Student: How does a helical binder grip a surface where greasy side chains lie among charged and polar ones? The target is a MEDS domain-containing protein from Planococcus.

Target sequence: MNQKMSDFTESLRVLDYAHILYLSEQADLYIENAVTYILNGIRNGDRVLFVENPRIYPQIHKKLQQLLSAEELGLIHYVNNFDFYWRKGNFHPDAILEYFESILGAFAADGRQCRTWGHIEWASQQDIDHKIIEYETEVDRSMPQRKSISVCAYDAPRVSDSLRERLMLCHGYLMEDSSVSAISFLDERKARN

Starting 92-residue minibinder: MTTEEYKELLKEYIEIVKNDKEISIKALQKMLFGIQFDYLELRNEYRKLKEENGGEGSEEVKKFKKGLKEGKKILEEAKKIIKERIKELKKQ

Predicted complex (target, then binder):
Amino acid sequence: MNQKMSDFTESLRVLDYAHILYLSEQADLYIENAVTYILNGIRNGDRVLFVENPRIYPQIHKKLQQLLSAEELGLIHYVNNFDFYWRKGNFHPDAILEYFESILGAFAADGRQCRTWGHIEWASQQDIDHKIIEYETEVDRSMPQRKSISVCAYDAPRVSDSLRERLMLCHGYLMEDSSVSAISFLDERKARN
Amino acid sequence: MTTEEYKELLKEYIEIVKNDKEISIKALQKMLFGIQFDYLELRNEYRKLKEENGGEGSEEVKKFKKGLKEGKKILEEAKKIIKERIKELKKQ
């Protein structure tokens, strides 16, 4: 287990909300990082929304079954990432956000904090960058009210340099397979004067 | 980052939070996250230093341990002050 990643996910517990960009390249490390994040959330007493590819989900679930009780596993709500991100047969920010809100509204009933892990999918849709940024910008804007900690995971090879730069502007934190950092030199400058 | 530098950073942050009327909730959250993350990373450095020196017997390891313990006390004070300021700003 990457100790820096473990420290990162543990430090998130001091926050009411966080918007985390994850640019993933290696499948084995992706799985380890997802398990670390979800496990930390469950052990903190959080509910977890786990939006993931159905080919990857069984591998992560198997690892979590070895680490969590049946009761703890029940705090994880899985959604197929195509069902989540492609609800109307396209990547439609308003539709995705409406569904996201409905799930989180159901979670709020028991008073637990929510963590989400979302593996973003837009299938073969072209000219998608502005829709992705529209979606991520609204997630970031609404996060204080929602009090959620969210990882938005991308397959790095599918993300152009231009899209990467724009994504960095609407997230507070960056995860990569073996590294983490806080994004935004503006926040650092305000903290220091 | 040394444990002495960490303690000074914490004291600086406490003063900023007490005196800066314009500080944002987002900046406070970044401070809160950053000081917690830095502490955990220093704790990892201590574990590595202890392992490299075969235990807690060396003066270098003892000094690091002392600094880390002192830093933890200031960290808990800083977290309390930052969280209180966040609560105040949310009421406005």
């Amino acid at each position: 287990m990457n100790q820096k990643m473990s420290d990162f996910t543990e430090s998130l517990r001091v926050l009411d909300y966080a918007h985390i960009l994850y640019l993933s390249e290696q499948a084995d490390l992706y799985i380890e990082n997802a398990v670390t994040y979800i496990l930390n959330g469950i052990r903190n007493g959080d509910r977890v929304l786990f939006v993931e590819n159905p080919r990857i989900y069984p591998q992560i679930h198997k690892k979590l079954q070895q680490l969590l009780s049946a009761e703890e596993l029940g705090l994880i709500h899985y959604v197929n990432n195509f069902d989540f991100y492609w609800r109307k047969g396209n990547f439609h920010p308003d539709a995705i956000l409406e569904y996201f809100e409905s799930i989180l509204g159901a979670f709020a009933a028991d008073g637990r904090q929510c963590r989400t892990w979302g593996h973003i999918e837009w299938a073969s849709q072209q000219d998608i960058d502005h829709k992705i940024i529209e979606y991520e910008t609204e997630v970031d804007r609404s996060m204080p009210q929602r009090k959620s900690i969210s990882v938005c995971a991308y397959d790095a090879p599918r993300v152009s340099d231009s899209l990467r730069e724009r994504l960095m502007l609407c997230h507070g934190y960056l995860m990569e397979d073996s590294s983490v950092s806080a994004i935004s030199f503006l926040d650092e400058r305000k903290a220091r004067n | 980052m040394t444990t002495e530098e960490y303690k000074e950073l914490l004291k600086e942050y406490i003063e900023i939070v007490k005196n800066d009327k314009e500080i944002s909730i987002k900046a406070l959250q970044k401070m809160l996250f950053g000081i917690q993350f830095d502490y955990l990373e220093l704790r990892n450095e201590y574990r590595k230093l202890k392992e490299e020196n075969g235990g807690e017997g060396s003066e270098e390891v003892k000094k690091f341990k002392k600094g880390l313990k002192e830093g933890k006390k200031i960290l808990e004070e800083a977290k309390k002050i930052i969280k209180e300021r966040i609560k105040e700003l949310k009421k406005q």

Tutor: It has to cover nonpolar groups without stranding polar ones. Its second helix sets F33 and F37 against the target's F8 and nearby residues, while binder E41 and K90 pair with target K4 and D16. All structures and outcomes here are computed, not measured.

Student: Taking that as the parent, what is the expected effect of Y13->E?

Tutor: Binding is likely impaired. Binder Y13, in the first helix, has no steady target contact, and glutamate only grazes target R189. Binder Q29 also loses its hydrogen bond to target Y17. These contacts do not clearly explain the result.

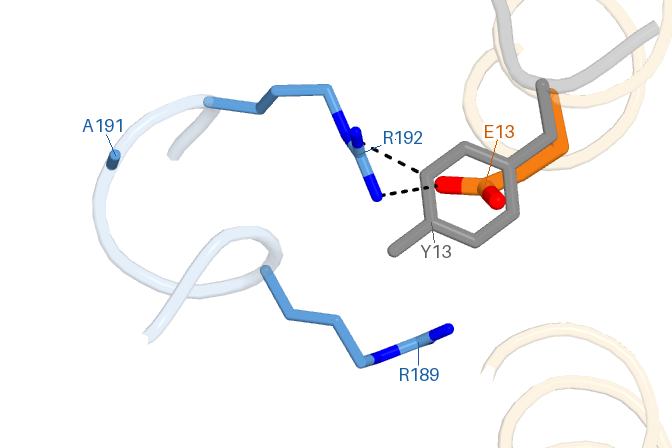
Y13->E near target R189, A191 and R192, with the old side chain gray, the new one orange and target residues blue. Each close-up shows one of several predicted models, with close polar atoms joined by dashes; the text counts only contacts that most of the models share.

Student: Does E41->I gain or lose affinity?

Tutor: It is predicted to lose a great deal. Binder E41, on the second helix, forms a salt bridge with target K4, despite the like charge of target D7 nearby. Isoleucine cannot form that bridge, which may be the cost, but the variant has no reliable pose to examine.

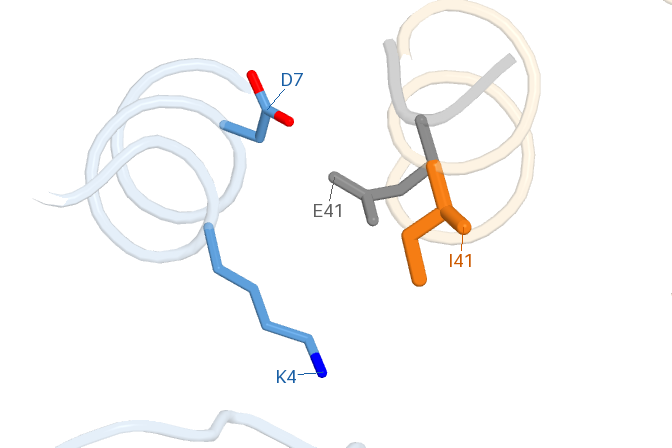
E41->I with target K4 and D7.

Student: Does G34->E weaken or strengthen the association?

Tutor: It strengthens it greatly in the prediction, and becomes the parent. The second-helix glycine makes no lasting contact, whereas glutamate rests against target S184 and hydrogen-bonds to the backbone of F185. Binder D20 gains a salt bridge with target R189, and binder Q29 trades its bond to target Y17 for one to the D16 backbone. Glutamate probably anchors this stretch of target, and it also favors a helix more than glycine does.

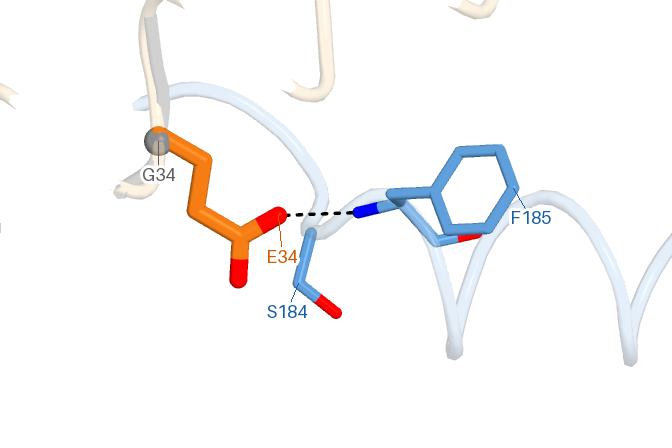
G34->E with target S184 and F185.

Student: With A27->Y, does binding drop?

Tutor: Yes, predicted binding drops sharply. The alanine, early in the second helix, sits against target F185, but tyrosine lies against target E188 and R189 instead. Binder K30 picks up F185, while binder Y13 and I16, which touch it in this parent, lose it. The ring seems too large for that close fit.

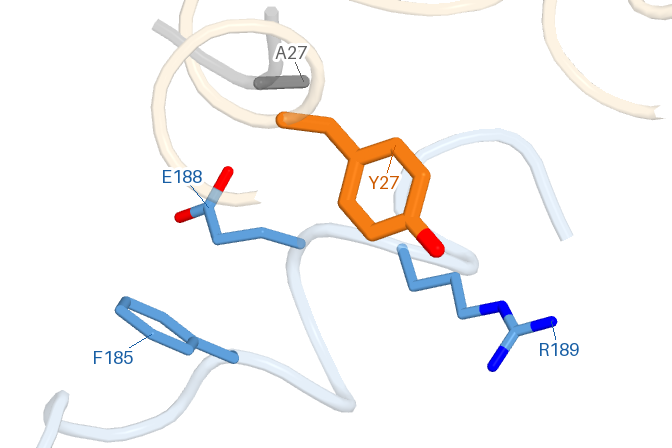
A27->Y with target F185, E188 and R189.

Student: How should L32->I compare with the parent?

Tutor: It likely binds less well. Both side chains touch target V14 from the second helix, but binder Q36 loses V14, and binder F37 loses target K4 and its backbone hydrogen bond to target S11. Isoleucine branches close to the backbone and may nudge the helix out of place.

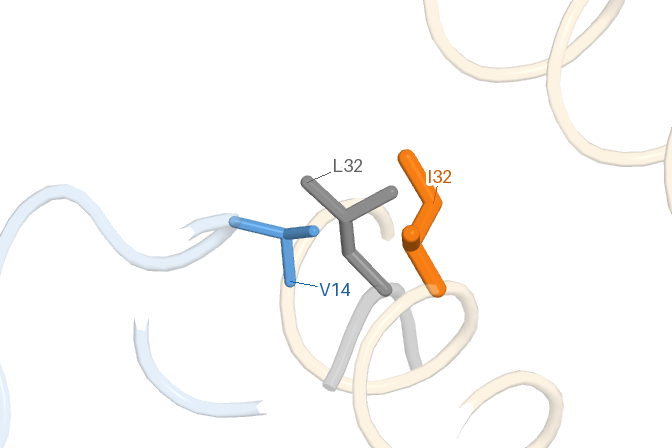
L32->I with target V14.

Student: Is affinity gained or lost with E34->M?

Tutor: The model has it falling steeply. Methionine touches target A182, giving up glutamate's contact with S184 and its bond to the F185 backbone. Binder I16 and I23 also leave target F185, and binder D20 loses target R189. This suggests that glutamate's polar tip matters more than its length.

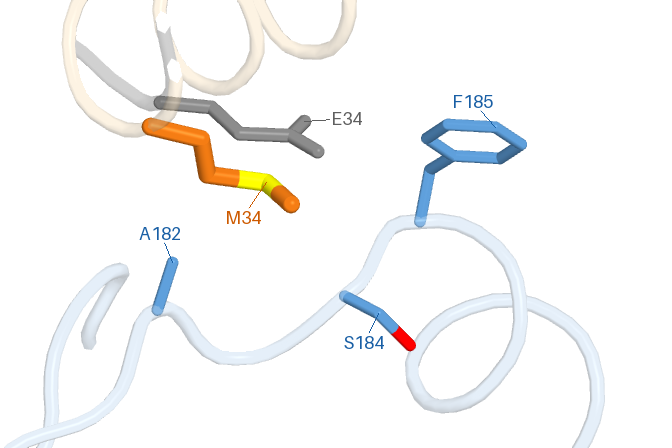
E34->M with target A182, S184 and F185.

Student: Do F33->Y and E34->K together strengthen or weaken the association?

Tutor: They are expected to weaken it greatly. The pose shifts: binder F33 nestles among target F8, S11, L12, L15 and Y173, whereas tyrosine lies against Y17, A18, G172 and Y173. Lysine touches target A182, without glutamate's backbone bond. A hydroxyl may suit the greasy pocket poorly, and lysine cannot accept a hydrogen bond, but the two effects cannot be separated.

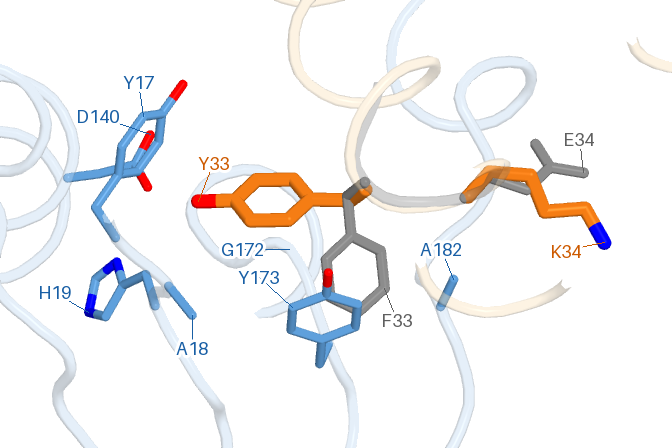
F33->Y and E34->K, with the old binder laid onto the new pose, near target Y17, A18, G172, Y173 and A182.

Student: Does binding fall with D38->N and N44->S?

Tutor: No, it is predicted to climb, and both changes join the parent. Both lie on the second helix. Binder position 38 has no steady target contact either way, and serine, like asparagine, touches target Q3 and hydrogen-bonds to D7. The contacts leave the gain unexplained, and neither change can take the credit alone.

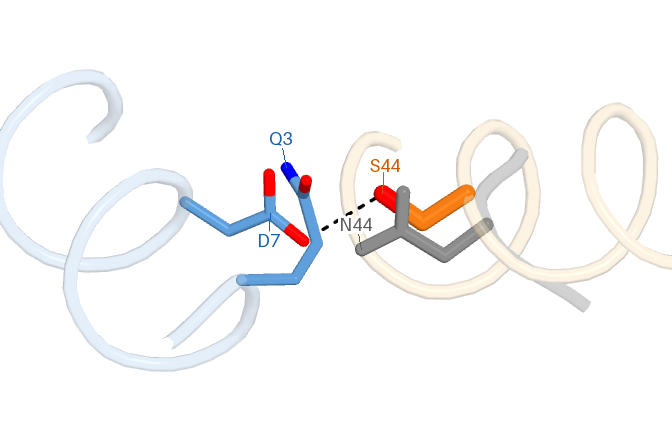
N44->S with target Q3 and D7.

Student: What is expected of I23->F?

Tutor: Binding is likely poorer. From the loop before the second helix, isoleucine leans on target F185, while phenylalanine meets target R189 instead. New contacts form elsewhere, but binder E12 and Y13 lose target L186, and binder E34 slips off target S184. The larger ring probably disturbs the fit around F185.

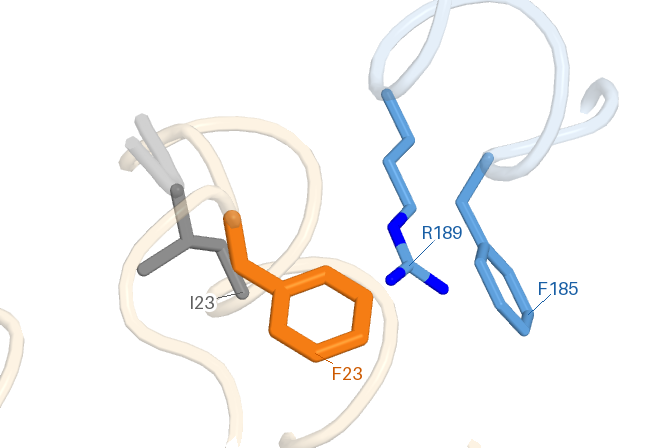
I23->F with target F185 and R189.

Student: Do L9->V and A27->F gain or lose affinity?

Tutor: The pair loses predicted affinity. Binder L9, in the first helix, only brushes target L186, and A27 touches target F185; neither replacement keeps a steady contact. Binder I16 also loses F185, and binder E12 and Y13 lose L186. That echoes tyrosine at 27, although valine may contribute here.

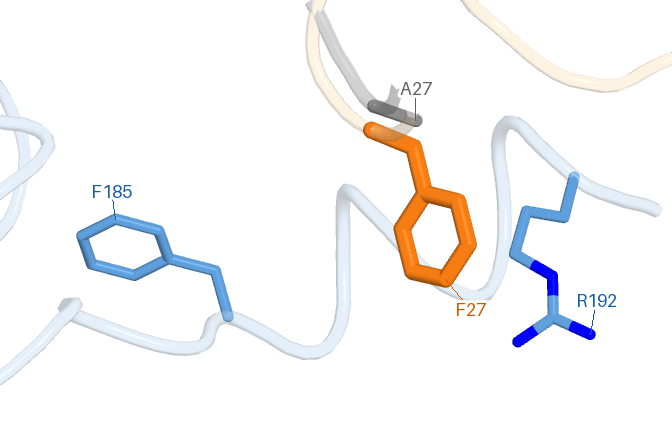
A27->F with target F185 and R192.

Student: What about Q36->F with F37->Y: weaker or stronger?

Tutor: Much weaker, by prediction. In the middle of the second helix, the new F36 keeps target S11 and V14 and adds R13. Y37 keeps phenylalanine's neighbors, target D7, F8, S11 and V180, but the backbone bond to S11 disappears. Burying a hydroxyl or crowding the helix could be costly, though the contacts say little about so large a loss.

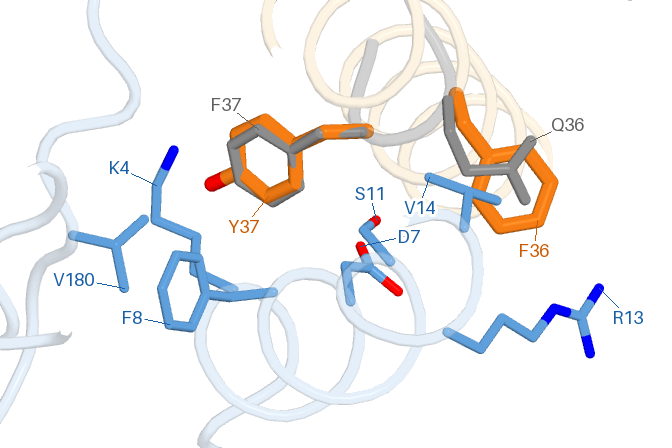
Q36->F and F37->Y with target D7, F8, S11, R13, V14 and V180.

Student: Does L40->N make binding drop?

Tutor: No, computed binding rises, and this is the new parent. The second-helix leucine lies against the acidic target residues D7 and E10. Asparagine keeps D7 and hydrogen-bonds to target S11, so an amide seems better suited to this polar patch. Binder K30 also gains target Y173 and a bond to the A182 backbone, while binder Q29 switches its bonding from target D16 to Y17.

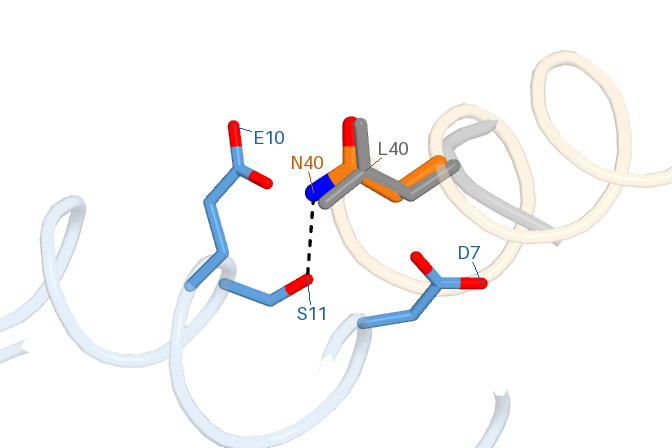
L40->N with target D7, E10 and S11.

Student: What is the outlook for I25->P with F33->Y?

Tutor: Binding is likely much impaired. In the parent, binder I25 skims target Y17, and F33 fills its pocket, which now includes target I183. The variant has no dependable pose, so any reason is tentative. Proline could distort the start of the second helix, or the hydroxyl could clash with the pocket.

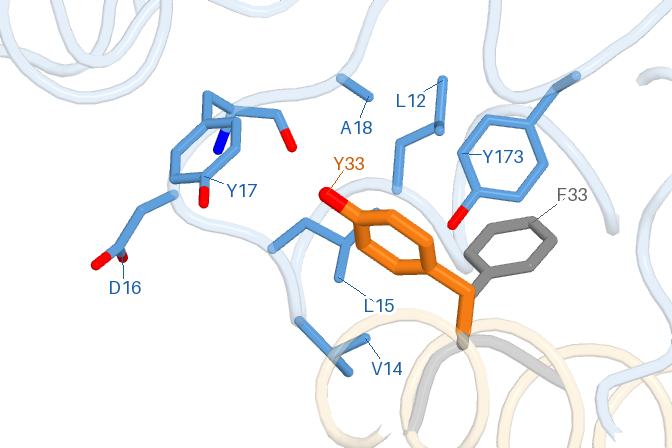
F33->Y, with the variant laid onto the earlier design's pose, near target L12, V14, L15, Y17 and Y173.

Student: Do E12->D and K90->R gain or lose affinity?

Tutor: Neither; predicted affinity is about the same, and the parent stays. Shortening binder E12 in the first helix removes only a glancing contact with target L186. In the third helix, arginine keeps lysine's salt bridge to target D16, though it nears the positive target K147. Both changes preserve charge, which may be why the pair is tolerated.

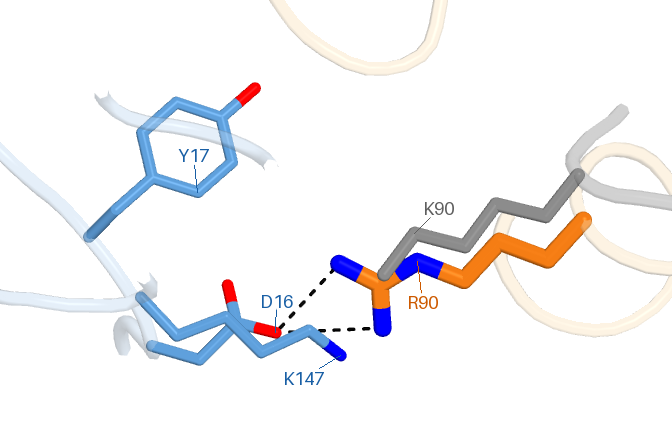
K90->R with target D16, Y17 and K147.

Student: Does Q29->E weaken or strengthen the association?

Tutor: It weakens it greatly in the model. On the second helix, both side chains touch and hydrogen-bond to target Y17, so that contact does not explain it. Farther away, binder Y13 loses target F185 and L186, and binder I16 loses F185. Perhaps a negative charge near target D16 shifts the binder.

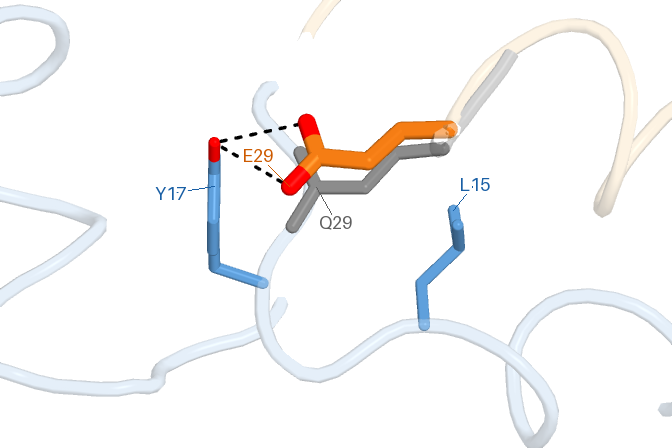
Q29->E with target L15 and Y17.

Student: Which design is best overall?

Tutor: The one carrying G34->E, D38->N, N44->S and L40->N. It is predicted to bind far better than the start, with a confidently modelled interface.

Its sequence is: MTTEEYKELLKEYIEIVKNDKEISIKALQKMLFEIQFNYNELRSEYRKLKEENGGEGSEEVKKFKKGLKEGKKILEEAKKIIKERIKELKKQ

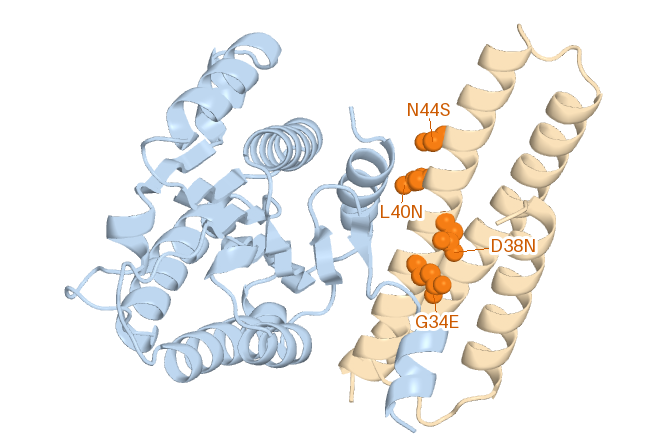
The whole final complex, with the target pale blue, the binder pale orange and side chains that differ from the start as orange spheres.

Student: So what does this target want from a binder?

Tutor: The predictions favor a second helix with a greasy center: F33 and F37 around target F8, and leucine at 32 against target V14. Binder Y13, I16, I23, A27 and M31 gather around target F185, with a small side chain preferred at 27.

Around these, they favor matched polar groups: glutamate at 34 for the target's F185 backbone, asparagine at 40 for S11, neutral glutamine at 29 for Y17, and a small polar residue at 44 for Q3 and D7. Binder D20, K30, E41, R43 and K90 pair with target R189, E188, K4, E10 and D16, respectively.

They disfavor rings at 23 or 27, isoleucine at 32 or 41, methionine at 34, and negative charge at 13 or 29. Tyrosine at 33 or 37, phenylalanine at 36, lysine at 34 and proline at 25 also look unfavorable, though each appears only alongside another change.